Q: Which surface does this antibody Fv cover on its target, a DUF3263 domain-containing protein from an Acidimicrobiia bacterium?

Target: MLTSLERSLLDFERWWWWLPGPKDRDIQVAFGFGAAHYYRLMRGLLDEPAAFAYDPLTVLRLRRVRERVAGSAARKVGDLR

Starting design: VH: QVQLVQSGAEVKKPGSSVKVSCKASGGSISNGLISWVRQAPGQGLEWMGWIYAYYGLANYAQKFQGRVIITADESSNTAYMELNSLKSEDTAVYYCAKTEGYRDDGEYRPGAGPFPIWGQGTMVTVSS VL: DIVLTQTPLSLPVSLGDQASISCRSSQSVLSFLGTTFVHWYLQKPGQSPKLLIYKVSNRESGVPDRFSGSGSGTDFTLKISRVEAEDLGVYFCSQMTMPLEFTFGAGTKLELK

A: It covers a tryptophan-rich helix end, Trp15 to Trp18, the adjoining loop, and a helix bearing Arg61, Arg64 and Arg68. All structures and outcomes here are computed predictions, untested by experiment. Binder residues are labelled heavy or light, and the rest are the target's. Numbering is sequential along each chain.

Q: What does heavy Leu57 to Phe do?

A: Predicted binding is about the same, so the start remains the current lead. The CDR-H2 ring still meets Arg61 and Arg64 but loses target Leu57.

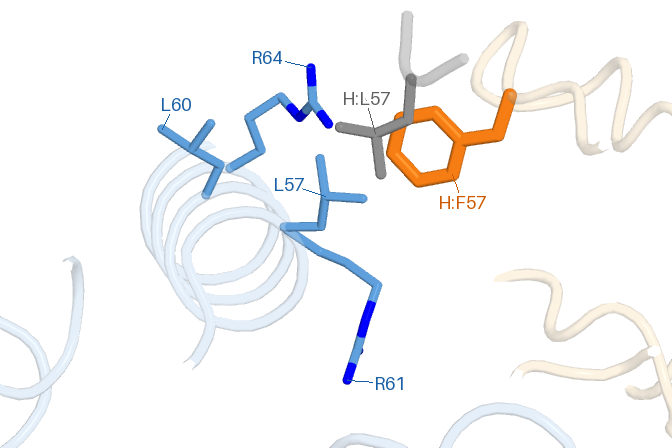
Heavy Leu57 (gray) to Phe (orange), with target Leu57, Leu60, Arg61 and Arg64 in blue. The close-ups each come from a single predicted structure, whose polar contacts are dashed; a bond that most other predictions lack is treated as absent in the text.

Q: And heavy Ala112 to Gly?

A: This variant is expected to be a stronger binder and becomes the current lead. Removing the CDR-H3 methyl loosens contact with Trp18, but the pose shifts, adding backbone hydrogen bonds from heavy Gly106 to Arg68 and heavy Tyr108 to Trp17. Glycine may let the loop settle differently.

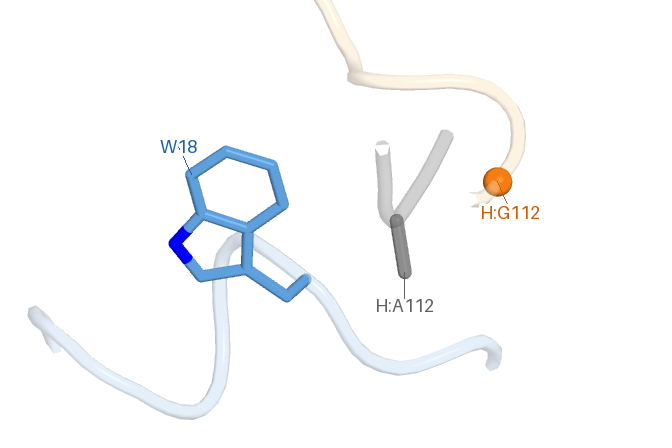
Heavy Ala112 to Gly, beside target Trp18.

Q: What about heavy Tyr55 to His, light Leu30 to Ile and light Leu33 to Phe?

A: Together they are predicted to impair binding. Heavy His55 trades Arg61 for Val65. In CDR-L1, light Ile30 only grazes Trp15, while light Phe33 leaves Asp26 and Ala30 for Phe12, Trp15 and Trp16. No single edit can be blamed.

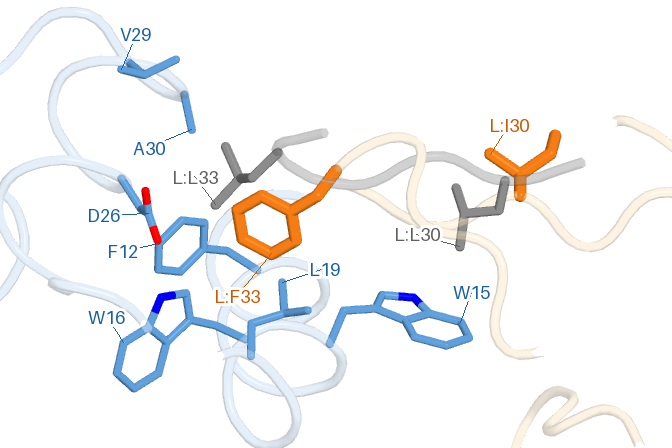
Light Leu33 to Phe and Leu30 to Ile, near target Phe12, Trp15, Trp16 and Leu19.

Q: Heavy Gly111 to Leu?

A: Expected affinity is essentially unchanged, and the edit is dropped. Neither residue at this CDR-H3 position holds a lasting target contact.

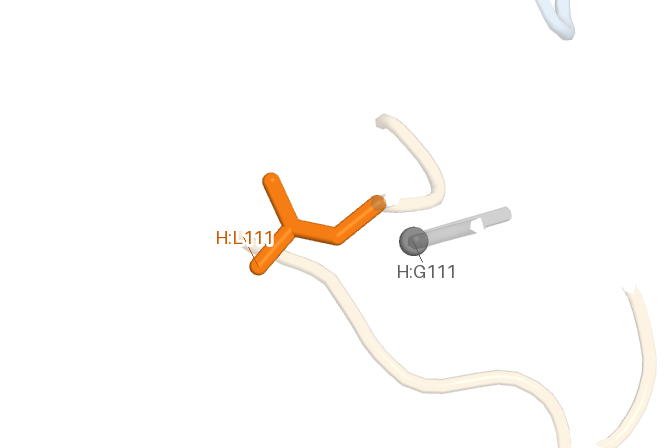
Heavy Gly111 to Leu, with no target residue close enough to show.

Q: How about heavy Tyr108 to Met with light Leu33 to Ile?

A: The variant is less likely to bind, by the model. The tyrosine made a backbone hydrogen bond to Trp17, and the leucine lay against Leu19, Asp26 and Ala30. The new pose is too uncertain to interpret.

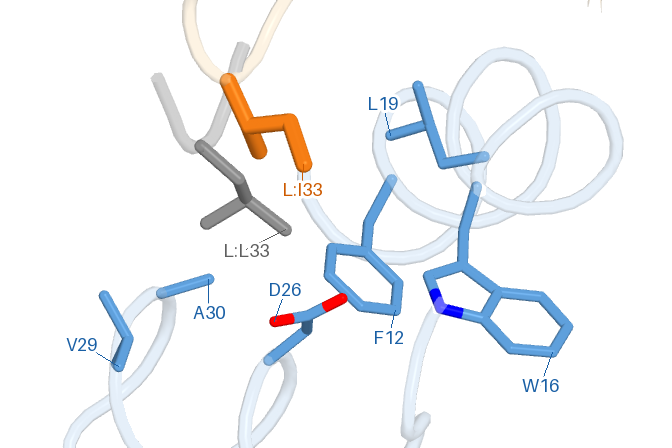
Light Leu33 to Ile, near target Leu19, Asp26 and Ala30.

Q: Light Phe37 to Tyr?

A: This is expected to reduce affinity sharply. The CDR-L1 phenylalanine sat against Trp15 and Trp18. An added hydroxyl may be hard to accommodate there, though no reliable pose emerges to support that.

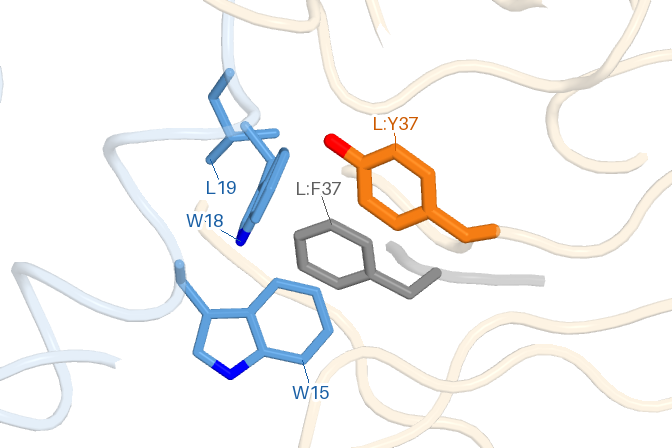
Light Phe37 to Tyr, among target Trp15, Trp18 and Leu19.

Q: What follows from heavy Tyr54 to Trp and heavy Arg109 to Gln?

A: A weaker binder is expected. Heavy Trp54 gains a backbone hydrogen bond to Arg68. In CDR-H3, heavy Gln109 still touches Trp16 but lacks arginine's hydrogen bonds to the Trp17 and Leu19 backbone, plausibly the greater loss.

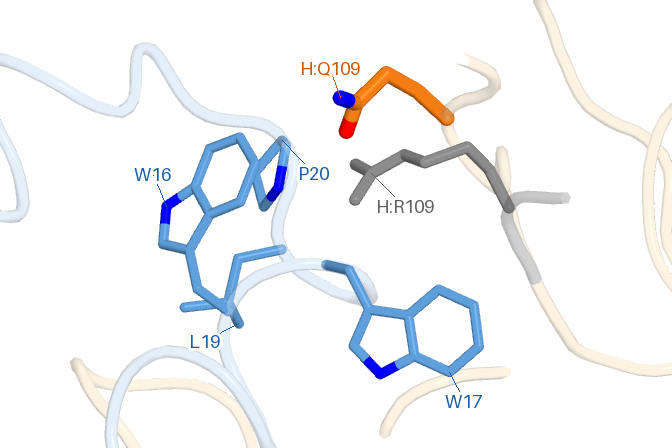
Heavy Arg109 to Gln, beside target Trp16, Trp17 and Leu19.

Q: Heavy Leu57 to Thr with heavy Gly112 to Tyr?

A: By the model, this variant is far less likely to bind. The leucine had touched Leu60, and the glycine skimmed Trp18. Tyrosine might crowd that spot, but the variant cannot be placed reliably.

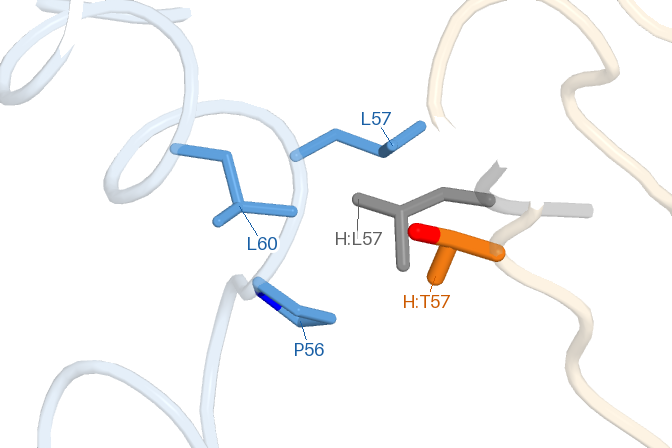
Heavy Leu57 to Thr, near target Pro56, Leu57 and Leu60.

Q: And light Pro99 to Ser?

A: It is predicted to improve binding greatly, and this variant becomes the current lead. Proline only brushed Arg14, and serine has no stable contact, so the effect looks indirect. Freeing the CDR-L3 backbone may allow the new backbone hydrogen bond from light Met98 to Trp15. Heavy Trp50 also gains contact with Trp17, and heavy Tyr54 replaces heavy Gly106 in bonding to Arg68.

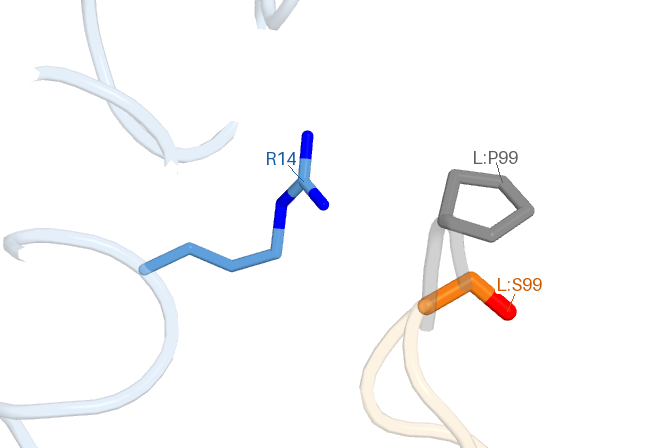
Light Pro99 to Ser, near target Arg14.

Q: Light Leu30 to Val?

A: The edit is expected to reduce affinity. The shorter side chain still reaches Trp15, but the light Met98 hydrogen bond and the heavy Trp50 contact with Trp17 disappear, which may explain the decline.

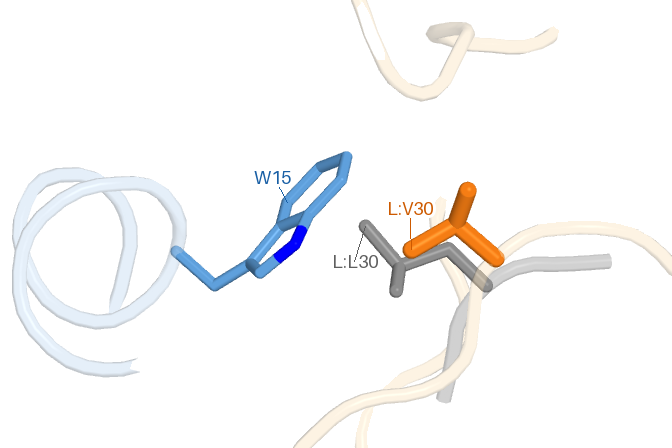
Light Leu30 to Val, beside target Trp15.

Q: What of heavy Arg109 to Asn, light Phe37 to Pro and light Phe102 to Tyr?

A: That variant is expected to be a much weaker binder. The pose moves, heavy Asn109 lacks arginine's bonds to the target backbone, light Pro37 loses Leu19, and light Tyr102 comes away from Trp18. Any of these could contribute.

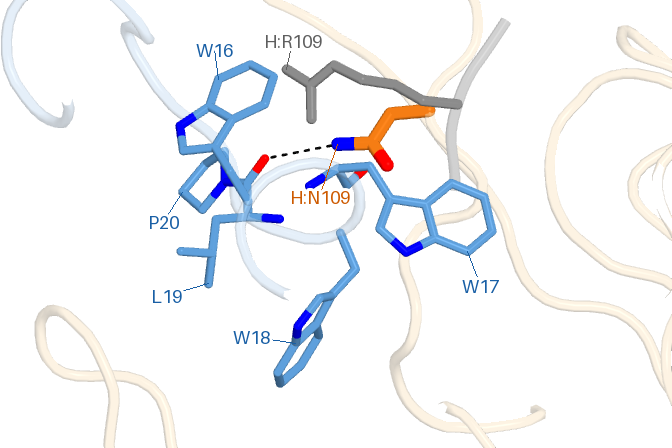
Heavy Arg109 to Asn, along target Trp16 to Pro20.

Q: Light Phe37 to Arg with light Leu100 to Phe?

A: These are predicted to impair binding severely. Light Arg37 bonds to the Trp15 backbone but loses Leu19, and its charge may be costly among hydrophobic neighbours. In CDR-L3, light Phe100 swaps Trp17 for target Leu57, and light Met98 loses its bond to Trp15.

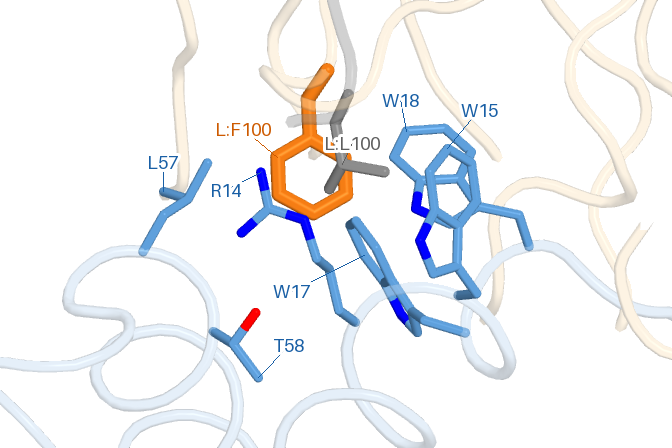
Light Leu100 to Phe, near target Arg14, Trp17, Trp18 and Leu57.

Q: Heavy Leu33 to Met with light Leu100 to Tyr?

A: Binding is much less likely, by the model. Both leucines touched Trp17 and Trp18. Heavy Met33, in CDR-H1, keeps only Trp18, while light Tyr100 leaves both rings and bonds to the Arg14 backbone, apparently a poor exchange.

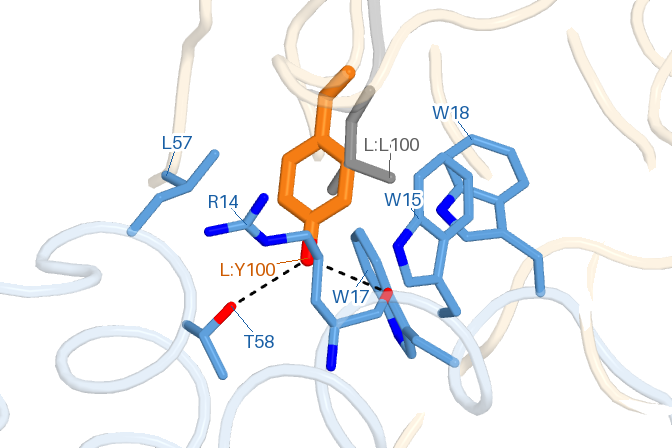
Light Leu100 to Tyr, near target Arg14, Trp17 and Trp18.

Q: How do heavy Tyr55 to Trp, heavy Gly112 to Asp and light Phe37 to Asp fare?

A: They are expected to reduce affinity greatly. Heavy Trp55 keeps the backbone bond to Arg64, but neither aspartate engages the target. Losing the light Phe37 ring against Trp18 and Leu19 probably contributes.

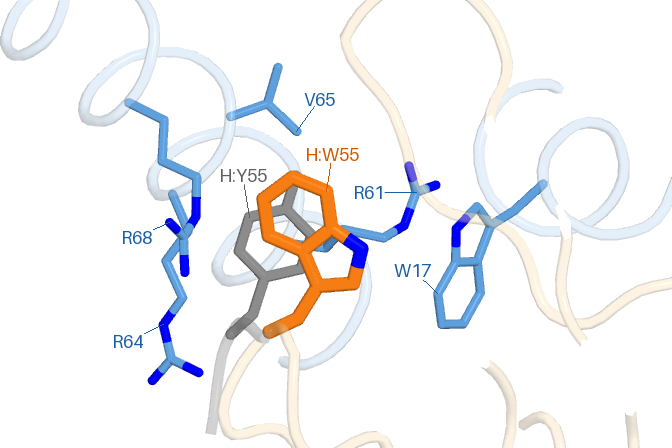
Heavy Tyr55 to Trp, beside target Arg64, Val65 and Arg68.

Q: Heavy Tyr54 to Val with heavy Arg109 to Glu?

A: A far weaker binder is expected. The binder shifts, and heavy Val54 loses Arg68. Heavy Glu109 rests on Trp17 and Trp18 without arginine's hydrogen bonds, presumably because a carboxylate cannot donate to backbone carbonyls.

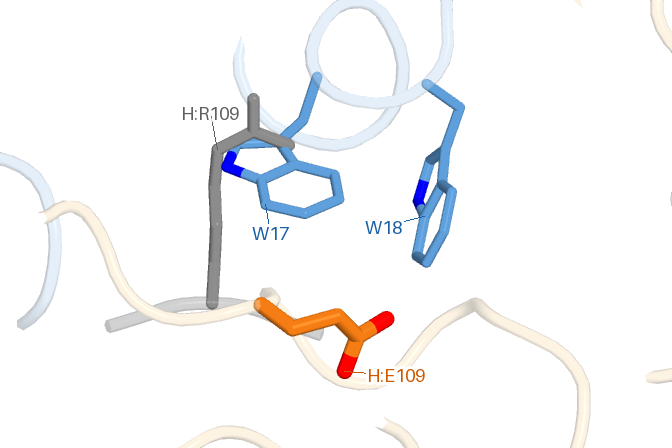
Heavy Arg109 to Glu near target Trp17 and Trp18, with the old binder overlaid on the new pose.

Q: Heavy Tyr54 to Glu with heavy Gly106 to Tyr?

A: The pair is expected to enhance affinity and joins the current lead. In CDR-H2, heavy Glu54 forms a salt bridge with Arg68, replacing tyrosine's packing and backbone bond. Heavy Tyr106 reaches Val69, which glycine did not. Either or both could be responsible.

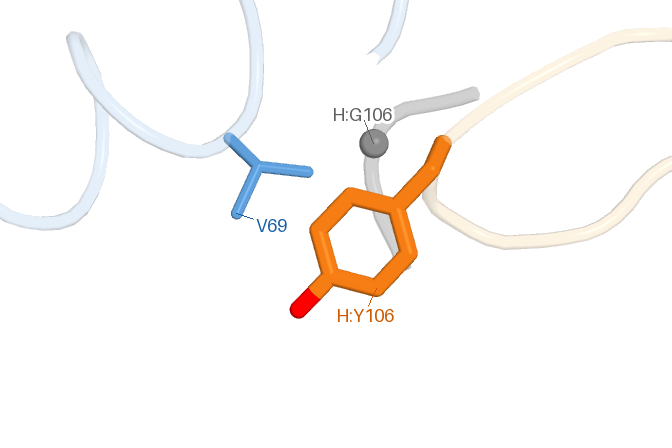
Heavy Gly106 to Tyr, beside target Val69.

Q: What about heavy Tyr102 to Ile, heavy Tyr108 to Ile and light Leu100 to Gln?

A: This variant is more likely to bind, by the model, and becomes the current lead. Heavy Ile102 keeps the Pro20 contact, and heavy Ile108 gives up a glancing touch on Trp17. Light Gln100 stays against Arg14 and exchanges tryptophan packing for a hydrogen bond to Trp18. Its amide may suit that ring's polar edge, but no variant isolates the edit.

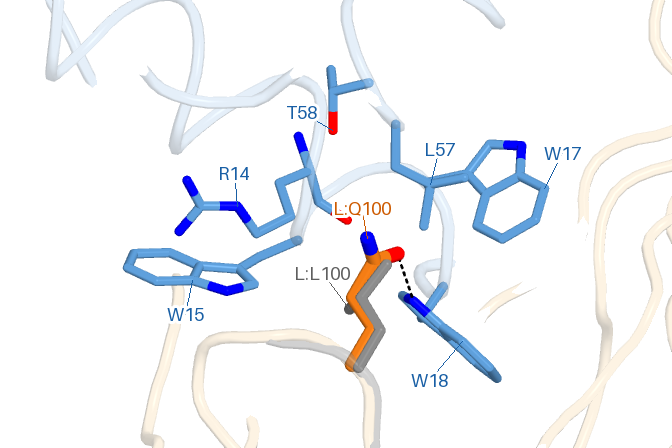
Light Leu100 to Gln, near target Arg14, Trp17 and Trp18.

Q: Which design is best overall?

A: The current lead, expected to be a far stronger binder than the start, with a confidently modelled interface. It carries heavy Glu54, Ile102, Tyr106, Ile108 and Gly112, plus light Ser99 and Gln100.

Final design: VH: QVQLVQSGAEVKKPGSSVKVSCKASGGSISNGLISWVRQAPGQGLEWMGWIYAEYGLANYAQKFQGRVIITADESSNTAYMELNSLKSEDTAVYYCAKTEGIRDDYEIRPGGGPFPIWGQGTMVTVSS VL: DIVLTQTPLSLPVSLGDQASISCRSSQSVLSFLGTTFVHWYLQKPGQSPKLLIYKVSNRESGVPDRFSGSGSGTDFTLKISRVEAEDLGVYFCSQMTMSQEFTFGAGTKLELK

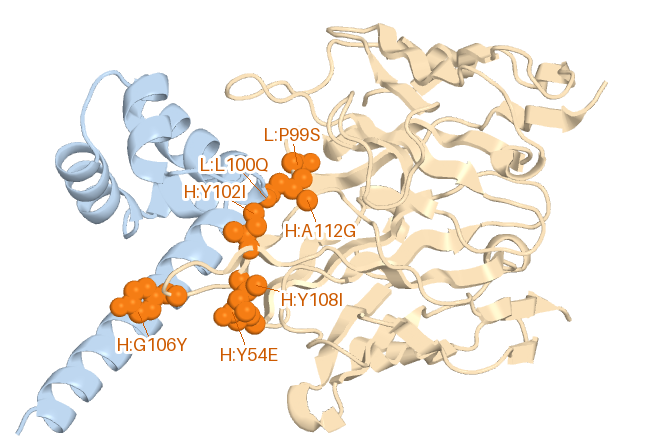
The final complex, with the target pale blue, the binder pale orange and side chains differing from the start as orange spheres.

Q: What does this target want from a binder?

A: The predictions favor hydrophobic cover for its tryptophans and Leu19, supplied by light Leu30, Phe32 and Phe37 and heavy Leu33 and Trp50. They favor arginine at heavy 109, donating hydrogen bonds to the target backbone. Along the arginine-rich helix, heavy Tyr55 and Leu57 provide packing, while an acid at heavy 54 and an aromatic at heavy 106 are favored as a pair. Heavy Gly112 and light Ser99 each help, perhaps through loop shape.

They argue against shortening light Leu30 or replacing light Phe37, even with tyrosine. Replacing heavy Arg109, adding bulk or charge at heavy 112, and putting an aromatic at light 100, where leucine or glutamine fits, also look best avoided, though that evidence comes only from combined edits.